Researcher: The target is cytochrome c from Rhodospirillales, possibly a single domain of it, and the binder is a nanobody.

Target sequence: MGAAGLLVLGTAGTSALQAQEPEFLLYGGKGQTQFLGCLNCSRFDKSSVWNKLGPHGSEFDEATIWSKTGVYGSQYSSLSPWHRHSTEAPEIRDRDGKSYGRFTRNQHGDRTKVESLLWILENYDYVIENLNDVRLEY

Starting nanobody: EVQLVESGGGLVQPGRSLTLSCAASGFTISTYSVGWYRQAPGKQRELVAAIYDGGTYYADSVKGRFTISRDNAKNSIYLQMNSLRPEDTALYYCAAADFDDSSDDSYWGQGTQVTVSS

The predicted pose of the binder on its target:
Amino acid sequence: MGAAGLLVLGTAGTSALQAQEPEFLLYGGKGQTQFLGCLNCSRFDKSSVWNKLGPHGSEFDEATIWSKTGVYGSQYSSLSPWHRHSTEAPEIRDRDGKSYGRFTRNQHGDRTKVESLLWILENYDYVIENLNDVRLEY
Amino acid sequence: EVQLVESGGGLVQPGRSLTLSCAASGFTISTYSVGWYRQAPGKQRELVAAIYDGGTYYADSVKGRFTISRDNAKNSIYLQMNSLRPEDTALYYCAAADFDDSSDDSYWGQGTQVTVSS
Repeated sequence: MGAAGLLVLGTAGTSALQAQEPEFLLYGGKGQTQFLGCLNCSRFDKSSVWNKLGPHGSEFDEATIWSKTGVYGSQYSSLSPWHRHSTEAPEIRDRDGKSYGRFTRNQHGDRTKVESLLWILENYDYVIENLNDVRLEY
Repeated sequence: EVQLVESGGGLVQPGRSLTLSCAASGFTISTYSVGWYRQAPGKQRELVAAIYDGGTYYADSVKGRFTISRDNAKNSIYLQMNSLRPEDTALYYCAAADFDDSSDDSYWGQGTQVTVSS
């Protein structure tokens, strides 16, 4: 029976039922050792950058990528994704440690090729001004 | 009509304990993610503890000393603060957010002052 149920949903939706992108984990700071959150986790996950009460998703916690005045969230900080010229922006990794490039608005800075993450970088002004709407997508 | 009201703050000696309470009215706290924030003089507001659908969170500075809890029957949230230090001195805020609502209507209390001093 698992084959029949899974094959009906599984063959058409095997990719949709099993395969998602890996979890994209963000690491920043000097040496790229500071965990900054999961870029594609559920907004309910404590690791998610989309959890608006979380340690990685709050606009009010200075250590998040959304803090406009913090070292990881300011457009003027060399350690944030949002600096247009920095070469020290955070790195994206999966749970196995495979790198997916840097999460950076610097187009010349070993920037990620993951399309959903590129969307965030290319639309930062919209994202930051509509953060609660964007969170609902996760 | 929607309110979060904190209580239980005060002046305490280092090493002592306090329990903060946060009573919600006008909405049902059990369907919300909830947290306690604090703001010390001259510093940004920081998350201290939270309860989400995925579990609980504690800031490193309070792990092992503070415990957040929720009593759905009383529509209330608590923060048990043990082994208090002068560095815990701050205005403590209760917060609640509906993660399925895109509005900016996170609910915040007015805060309760905790002062840890000899």

What is the site like?

Modeller: It is mostly loops, between target Arg43 and Glu62, with helical Asn132, Asp133 and Leu136 alongside. Numbering is sequential along each chain, without an antibody scheme. All structures and binding effects here are computed, and would need confirming by experiment.

Researcher: In which direction do Phe99→Asp and Asp100→Ser, in the nanobody's CDR3 loop, push binding?

Modeller: Downward, by prediction. Neither this candidate nor the start has a reliable pose, so contacts cannot explain it. The start remains our baseline, the best design so far.

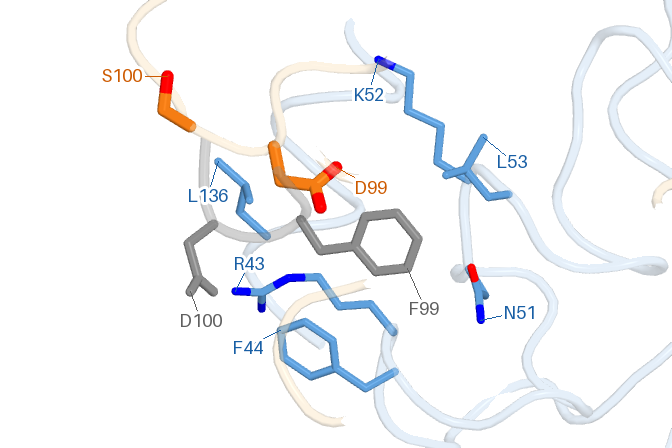
Phe99→Asp and Asp100→Ser, with old side chains gray, new ones orange, and target residues including Arg43, Phe44 and Leu53 blue. Dashes in these pictures mark polar contacts in a single prediction; some don't hold up in repeat predictions, and the text doesn't count them.

Researcher: Weaker or stronger: the binder with Asp53→Ser in CDR2 and Asp101→Ser in CDR3?

Modeller: Far stronger, as modelled, and both mutations enter the baseline. A credible pose now emerges: Ser53 rests against target Phe44, while Ser101 only grazes target Lys52, Asn132 and Leu136. Removing a carboxylate beside an aromatic ring may lower the cost of shedding water, but neither mutation can be credited separately.

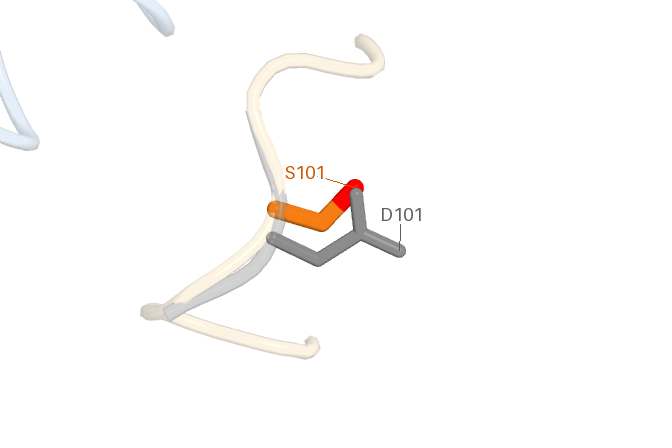
Asp101→Ser, with no target residue near enough to draw.

Researcher: Do Ser53→Gly and Phe99→Tyr make it a weaker binder?

Modeller: Yes, predicted weaker, so neither is kept. Gly53 loses target Phe44. The baseline's Phe99 nestles among target Arg43, Phe44, Asn51, Lys52 and Leu53, its backbone hydrogen-bonding to Arg43. Tyrosine keeps that bond but stops packing against Arg43. It adds hydrogen bonds to Asn51 and the Leu53 backbone, and binder Leu47 meets target Pro55, evidently without compensating.

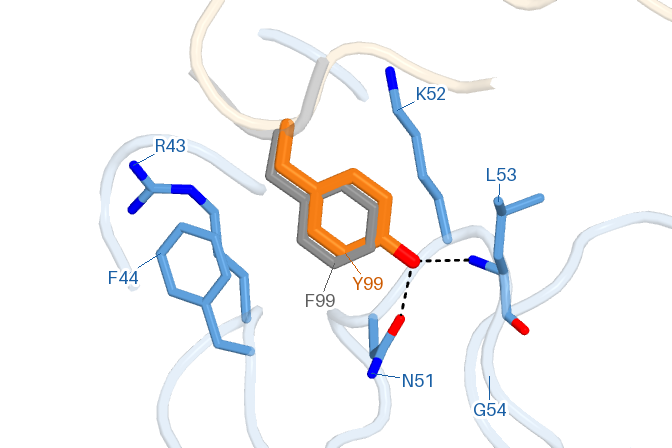
Phe99→Tyr among target Arg43, Phe44, Asn51 and Leu53.

Researcher: Tell me whether Phe99→Leu with Asp100→Gly affects binding.

Modeller: It seems to: predicted binding weakens greatly, and the baseline stands. Leucine packs against only target Phe44 and Lys52, and glycine forfeits Asp100's salt bridge to target Arg43. Binder Asp98 also loses its backbone hydrogen bond to target Lys52. These losses apparently outweigh new packing by binder Leu47 and Ser102 against target Pro55 and Leu136, respectively.

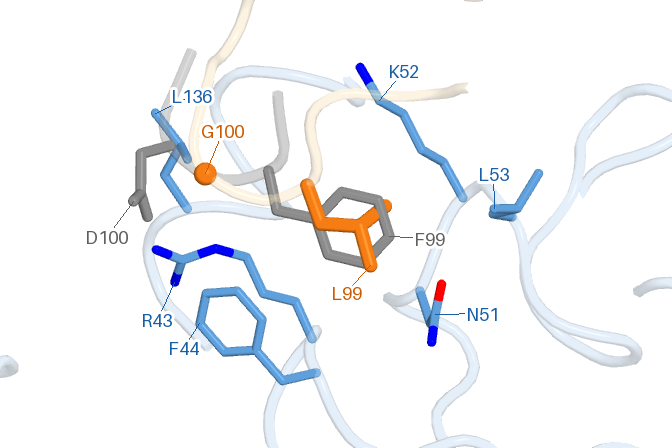
Phe99→Leu and Asp100→Gly with target Arg43, Phe44, Lys52 and Leu136.

Researcher: Claim: Ala96→Leu, at the base of CDR3, beats the baseline. Agree or disagree?

Modeller: Disagree; it is expected to bind far worse. Ala96 has no lasting target contact, yet leucine leaves the pose uncertain. The extra bulk might disturb how the loop sits.

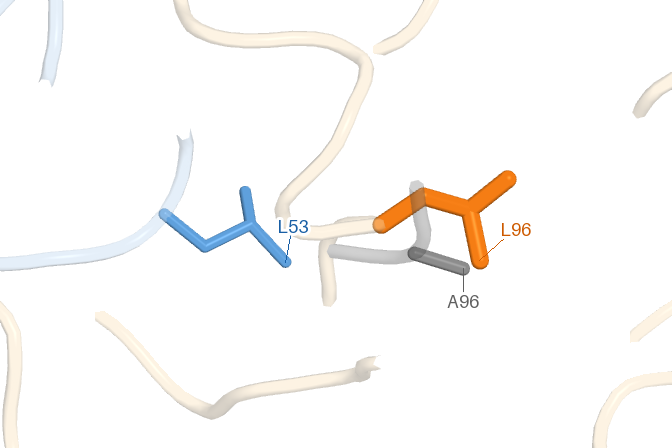
Ala96→Leu overlaid on the baseline pose, near target Leu53.

Researcher: Which way do Ala97→Gln and Phe99→Ile move binding?

Modeller: Sharply downward in the prediction, with no dependable pose. Ala97 normally tucks against target Lys52 and Leu53. Glutamine may be too long there, and branched isoleucine may substitute poorly for a flat ring, but their effects are entangled.

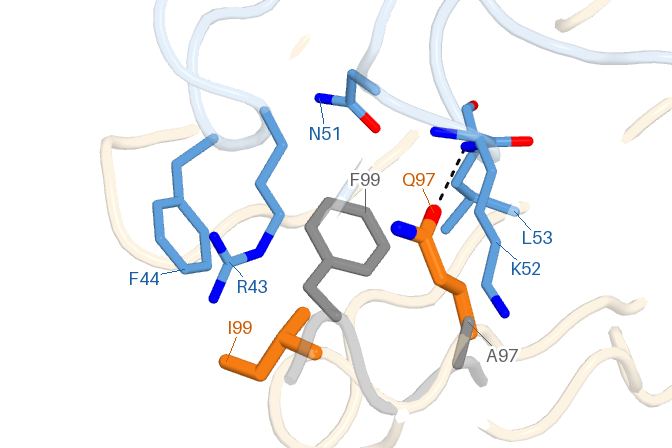
Ala97→Gln and Phe99→Ile with target Phe44, Lys52 and Leu53.

Researcher: Is the candidate with Asp100→Leu and Asp104→Gln, both in CDR3, weaker or stronger?

Modeller: Much weaker, as computed, and its placement is unresolved. Leucine cannot replace Asp100's salt bridge to target Arg43, whereas Asp104 has only a glancing contact with target Asn132 to lose.

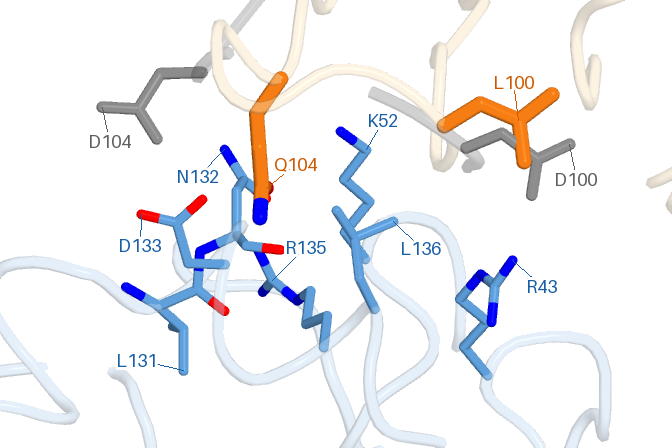
Asp100→Leu and Asp104→Gln overlaid on the baseline pose, with target Arg43, Lys52 and Asn132.

Researcher: Does Asp104→Gln alone weaken the binder?

Modeller: Yes, predicted binding drops, so aspartate stays. Either residue just brushes target Asn132, leaving the contacts uninformative. The drop is smaller than the pair's, suggesting that Asp100→Leu adds harm of its own.

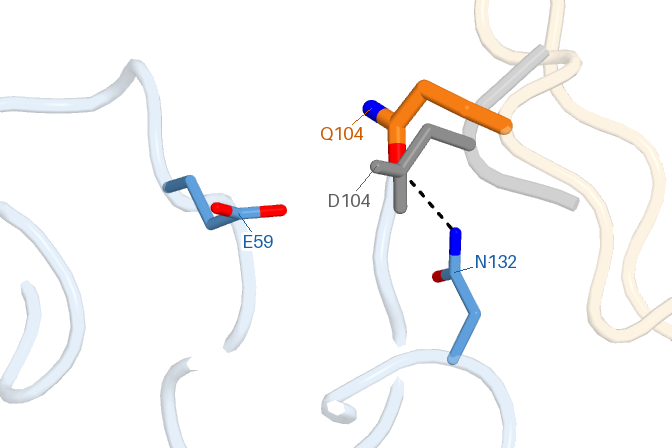
Asp104→Gln near target Glu59 and Asn132.

Researcher: Tell me whether Ser53→Phe with Phe99→Tyr changes binding.

Modeller: It appears to: modelled binding weakens. Phe53 contacts target Phe44, as serine does. Tyr99 again trades packing against target Arg43 for hydrogen bonds to Asn51 and Leu53. Binder Leu47 gains target Pro55, but binder Tyr57 loses target Lys46. Neither mutation is kept.

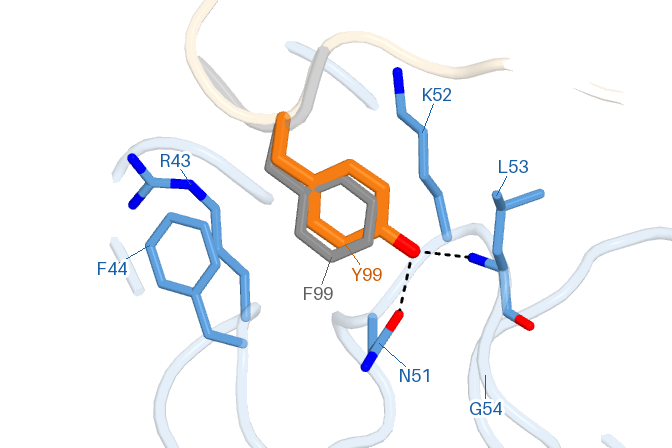
Phe99→Tyr beside target Arg43, Asn51, Leu53 and Gly54.

Researcher: Claim: Phe99→Tyr by itself improves on the baseline. Agree or disagree?

Modeller: Disagree; it is predicted to bind far worse. One added hydroxyl replaces Phe99's well-defined packing with an uncertain pose. That group may be awkward to accommodate, though it can fit: both tyrosine candidates also mutated at binder position 53 hold a pose and suffer less, for reasons the contacts don't reveal.

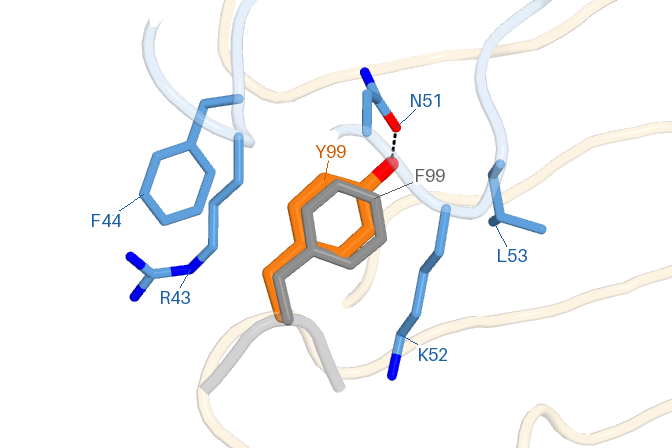
Phe99→Tyr with target Arg43, Phe44, Asn51, Lys52 and Leu53.

Researcher: In which direction do Asp98→Thr and Phe99→Trp push binding?

Modeller: Steeply downward, by prediction. With no trustworthy pose, neither Asp98's backbone bond to target Lys52 nor Phe99's packing has a clear successor. Tryptophan may be oversized, or threonine may reshape CDR3.

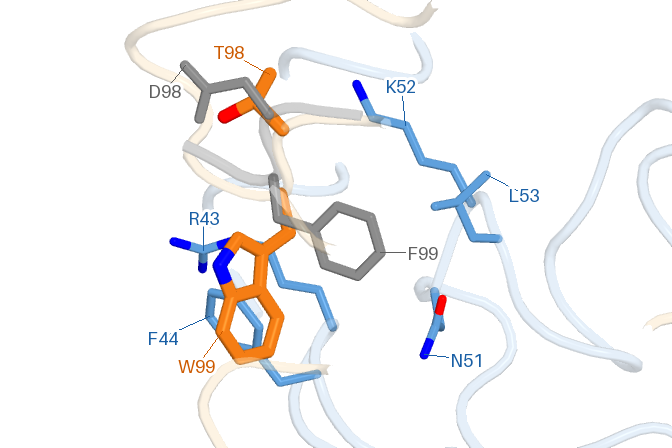
Asp98→Thr and Phe99→Trp overlaid on the baseline pose, with target Arg43, Phe44 and Lys52.

Researcher: Weaker or stronger with Ser103→Thr and Ser106→Pro, further along CDR3?

Modeller: Stronger, as modelled, and both join the baseline. Ser106 only skims target Lys52, whereas proline lies against target Leu53 and Phe60. Thr103 gives up a backbone hydrogen bond to target Asn132, but binder Asp105 now bonds to that residue, and binder Asp104 gains a backbone bond to Lys52. Covering the hydrophobic pair plausibly helps, although threonine may contribute too.

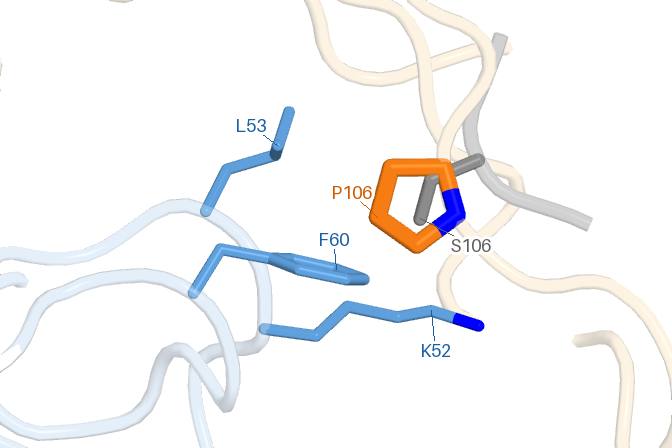
Ser106→Pro beside target Lys52, Leu53 and Phe60.

Researcher: Does Pro106→Ile make this a weaker binder?

Modeller: No, it is predicted to be a stronger one, and becomes the baseline. Isoleucine covers the same target Leu53 and Phe60, and the binder's framework Tyr37 now reaches Phe60 too. Hydrogen bonds from binder Asp98 to target Lys52 and binder Asp105 to target Asn132 disappear, so better nonpolar fit seems to outweigh them.

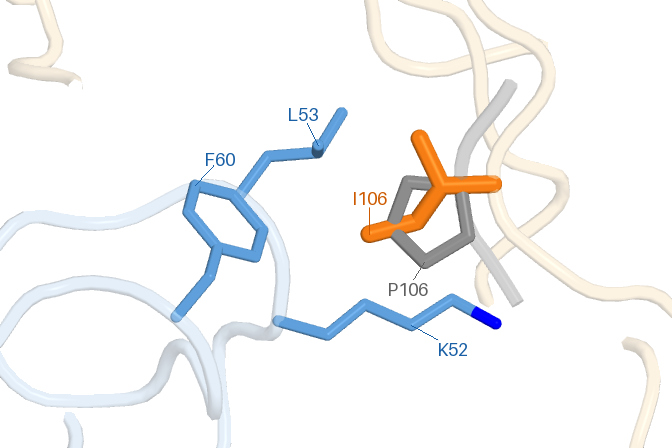
Pro106→Ile beside target Lys52, Leu53 and Phe60.

Researcher: Tell me whether Tyr52→Thr in CDR2, together with Phe99→Tyr, affects binding.

Modeller: It seems to: computed binding weakens greatly, and no clear pose remains. Tyr52 ordinarily spans target Lys46, Asn51 and Leu53 and hydrogen-bonds to the Leu53 backbone. Threonine probably lacks that reach, but Phe99→Tyr is harmful alone in an earlier baseline, so the blame cannot be divided.

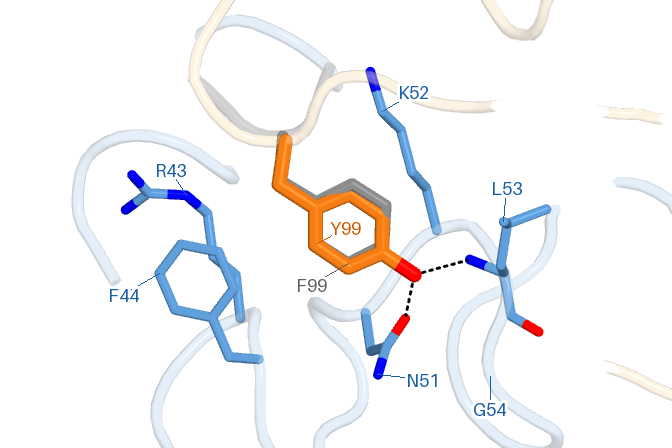
Phe99→Tyr amid target Phe44, Asn51, Lys52 and Leu53.

Researcher: Claim: Phe99→Asp with Ile106→Pro binds better than the baseline. Agree or disagree?

Modeller: Disagree; the prediction is far worse. Asp99 keeps the backbone bond to target Arg43 but packs against only Phe44, while proline still covers target Leu53 and Phe60. Binder Ser53 loses target Phe44, and new hydrogen bonds to target Ser58 and Lys52 offer no rescue. Proline alone trails isoleucine by less, so losing the ring probably adds to the cost.

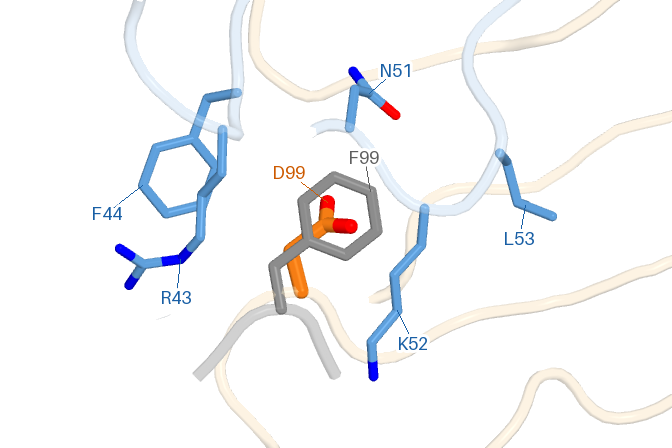
Phe99→Asp with target Arg43, Phe44 and Lys52.

Researcher: Where do Ser101→Tyr and Ser102→Trp, in the middle of CDR3, take binding?

Modeller: A long way down, as modelled, leaving the pose in doubt. In the baseline, Ser101 scarcely meets the target, while Ser102 sits against target Asp133 and hydrogen-bonds to it. Two large rings may crowd this edge or disrupt that bond.

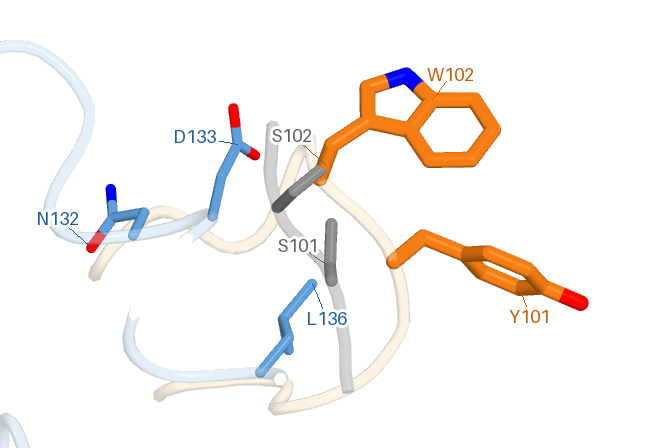
Ser101→Tyr and Ser102→Trp near target Asn132, Asp133 and Leu136.

Researcher: Which design is best overall?

Modeller: The one carrying Asp53→Ser, Asp101→Ser, Ser103→Thr and Ser106→Ile. It has a confidently modelled interface and is predicted to bind far better than the start.

Final nanobody: EVQLVESGGGLVQPGRSLTLSCAASGFTISTYSVGWYRQAPGKQRELVAAIYSGGTYYADSVKGRFTISRDNAKNSIYLQMNSLRPEDTALYYCAAADFDSSTDDIYWGQGTQVTVSS

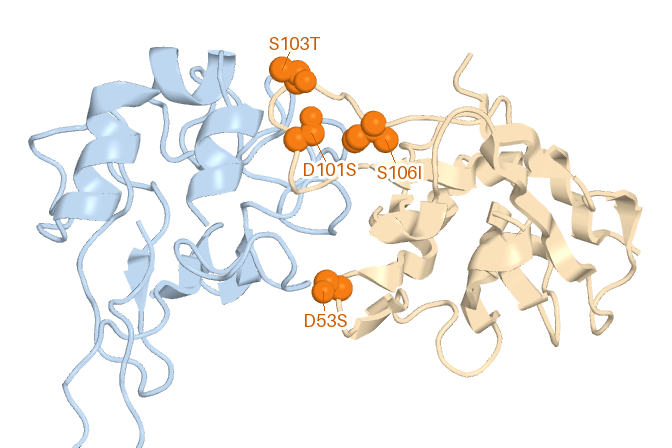
The whole final complex, with the target pale blue, the binder pale orange, and side chains differing from the start as orange spheres.

Researcher: What does this target want from a binder?

Modeller: The predictions favor phenylalanine at binder position 99, packed among target Arg43, Phe44 and Asn51 through Leu53, with binder Asp100 pairing with Arg43. They favor a nonpolar side chain at binder position 106, isoleucine over proline, against target Leu53 and Phe60, where the binder's framework Tyr37 and Trp108 also gather. In CDR2, Tyr52 and Tyr57 supply aromatic packing around target Lys46, and serine is preferred at 53. Elsewhere in CDR3, they favor keeping alanines at 96 and 97, serines at 101 and 102, and Asp104.

They argue against replacing Phe99, even with another aromatic, removing the salt bridge, or adding bulk at those small positions, though much of that evidence comes from paired mutations. Extra hydrogen bonds seem a poor trade for well-fitted nonpolar packing here.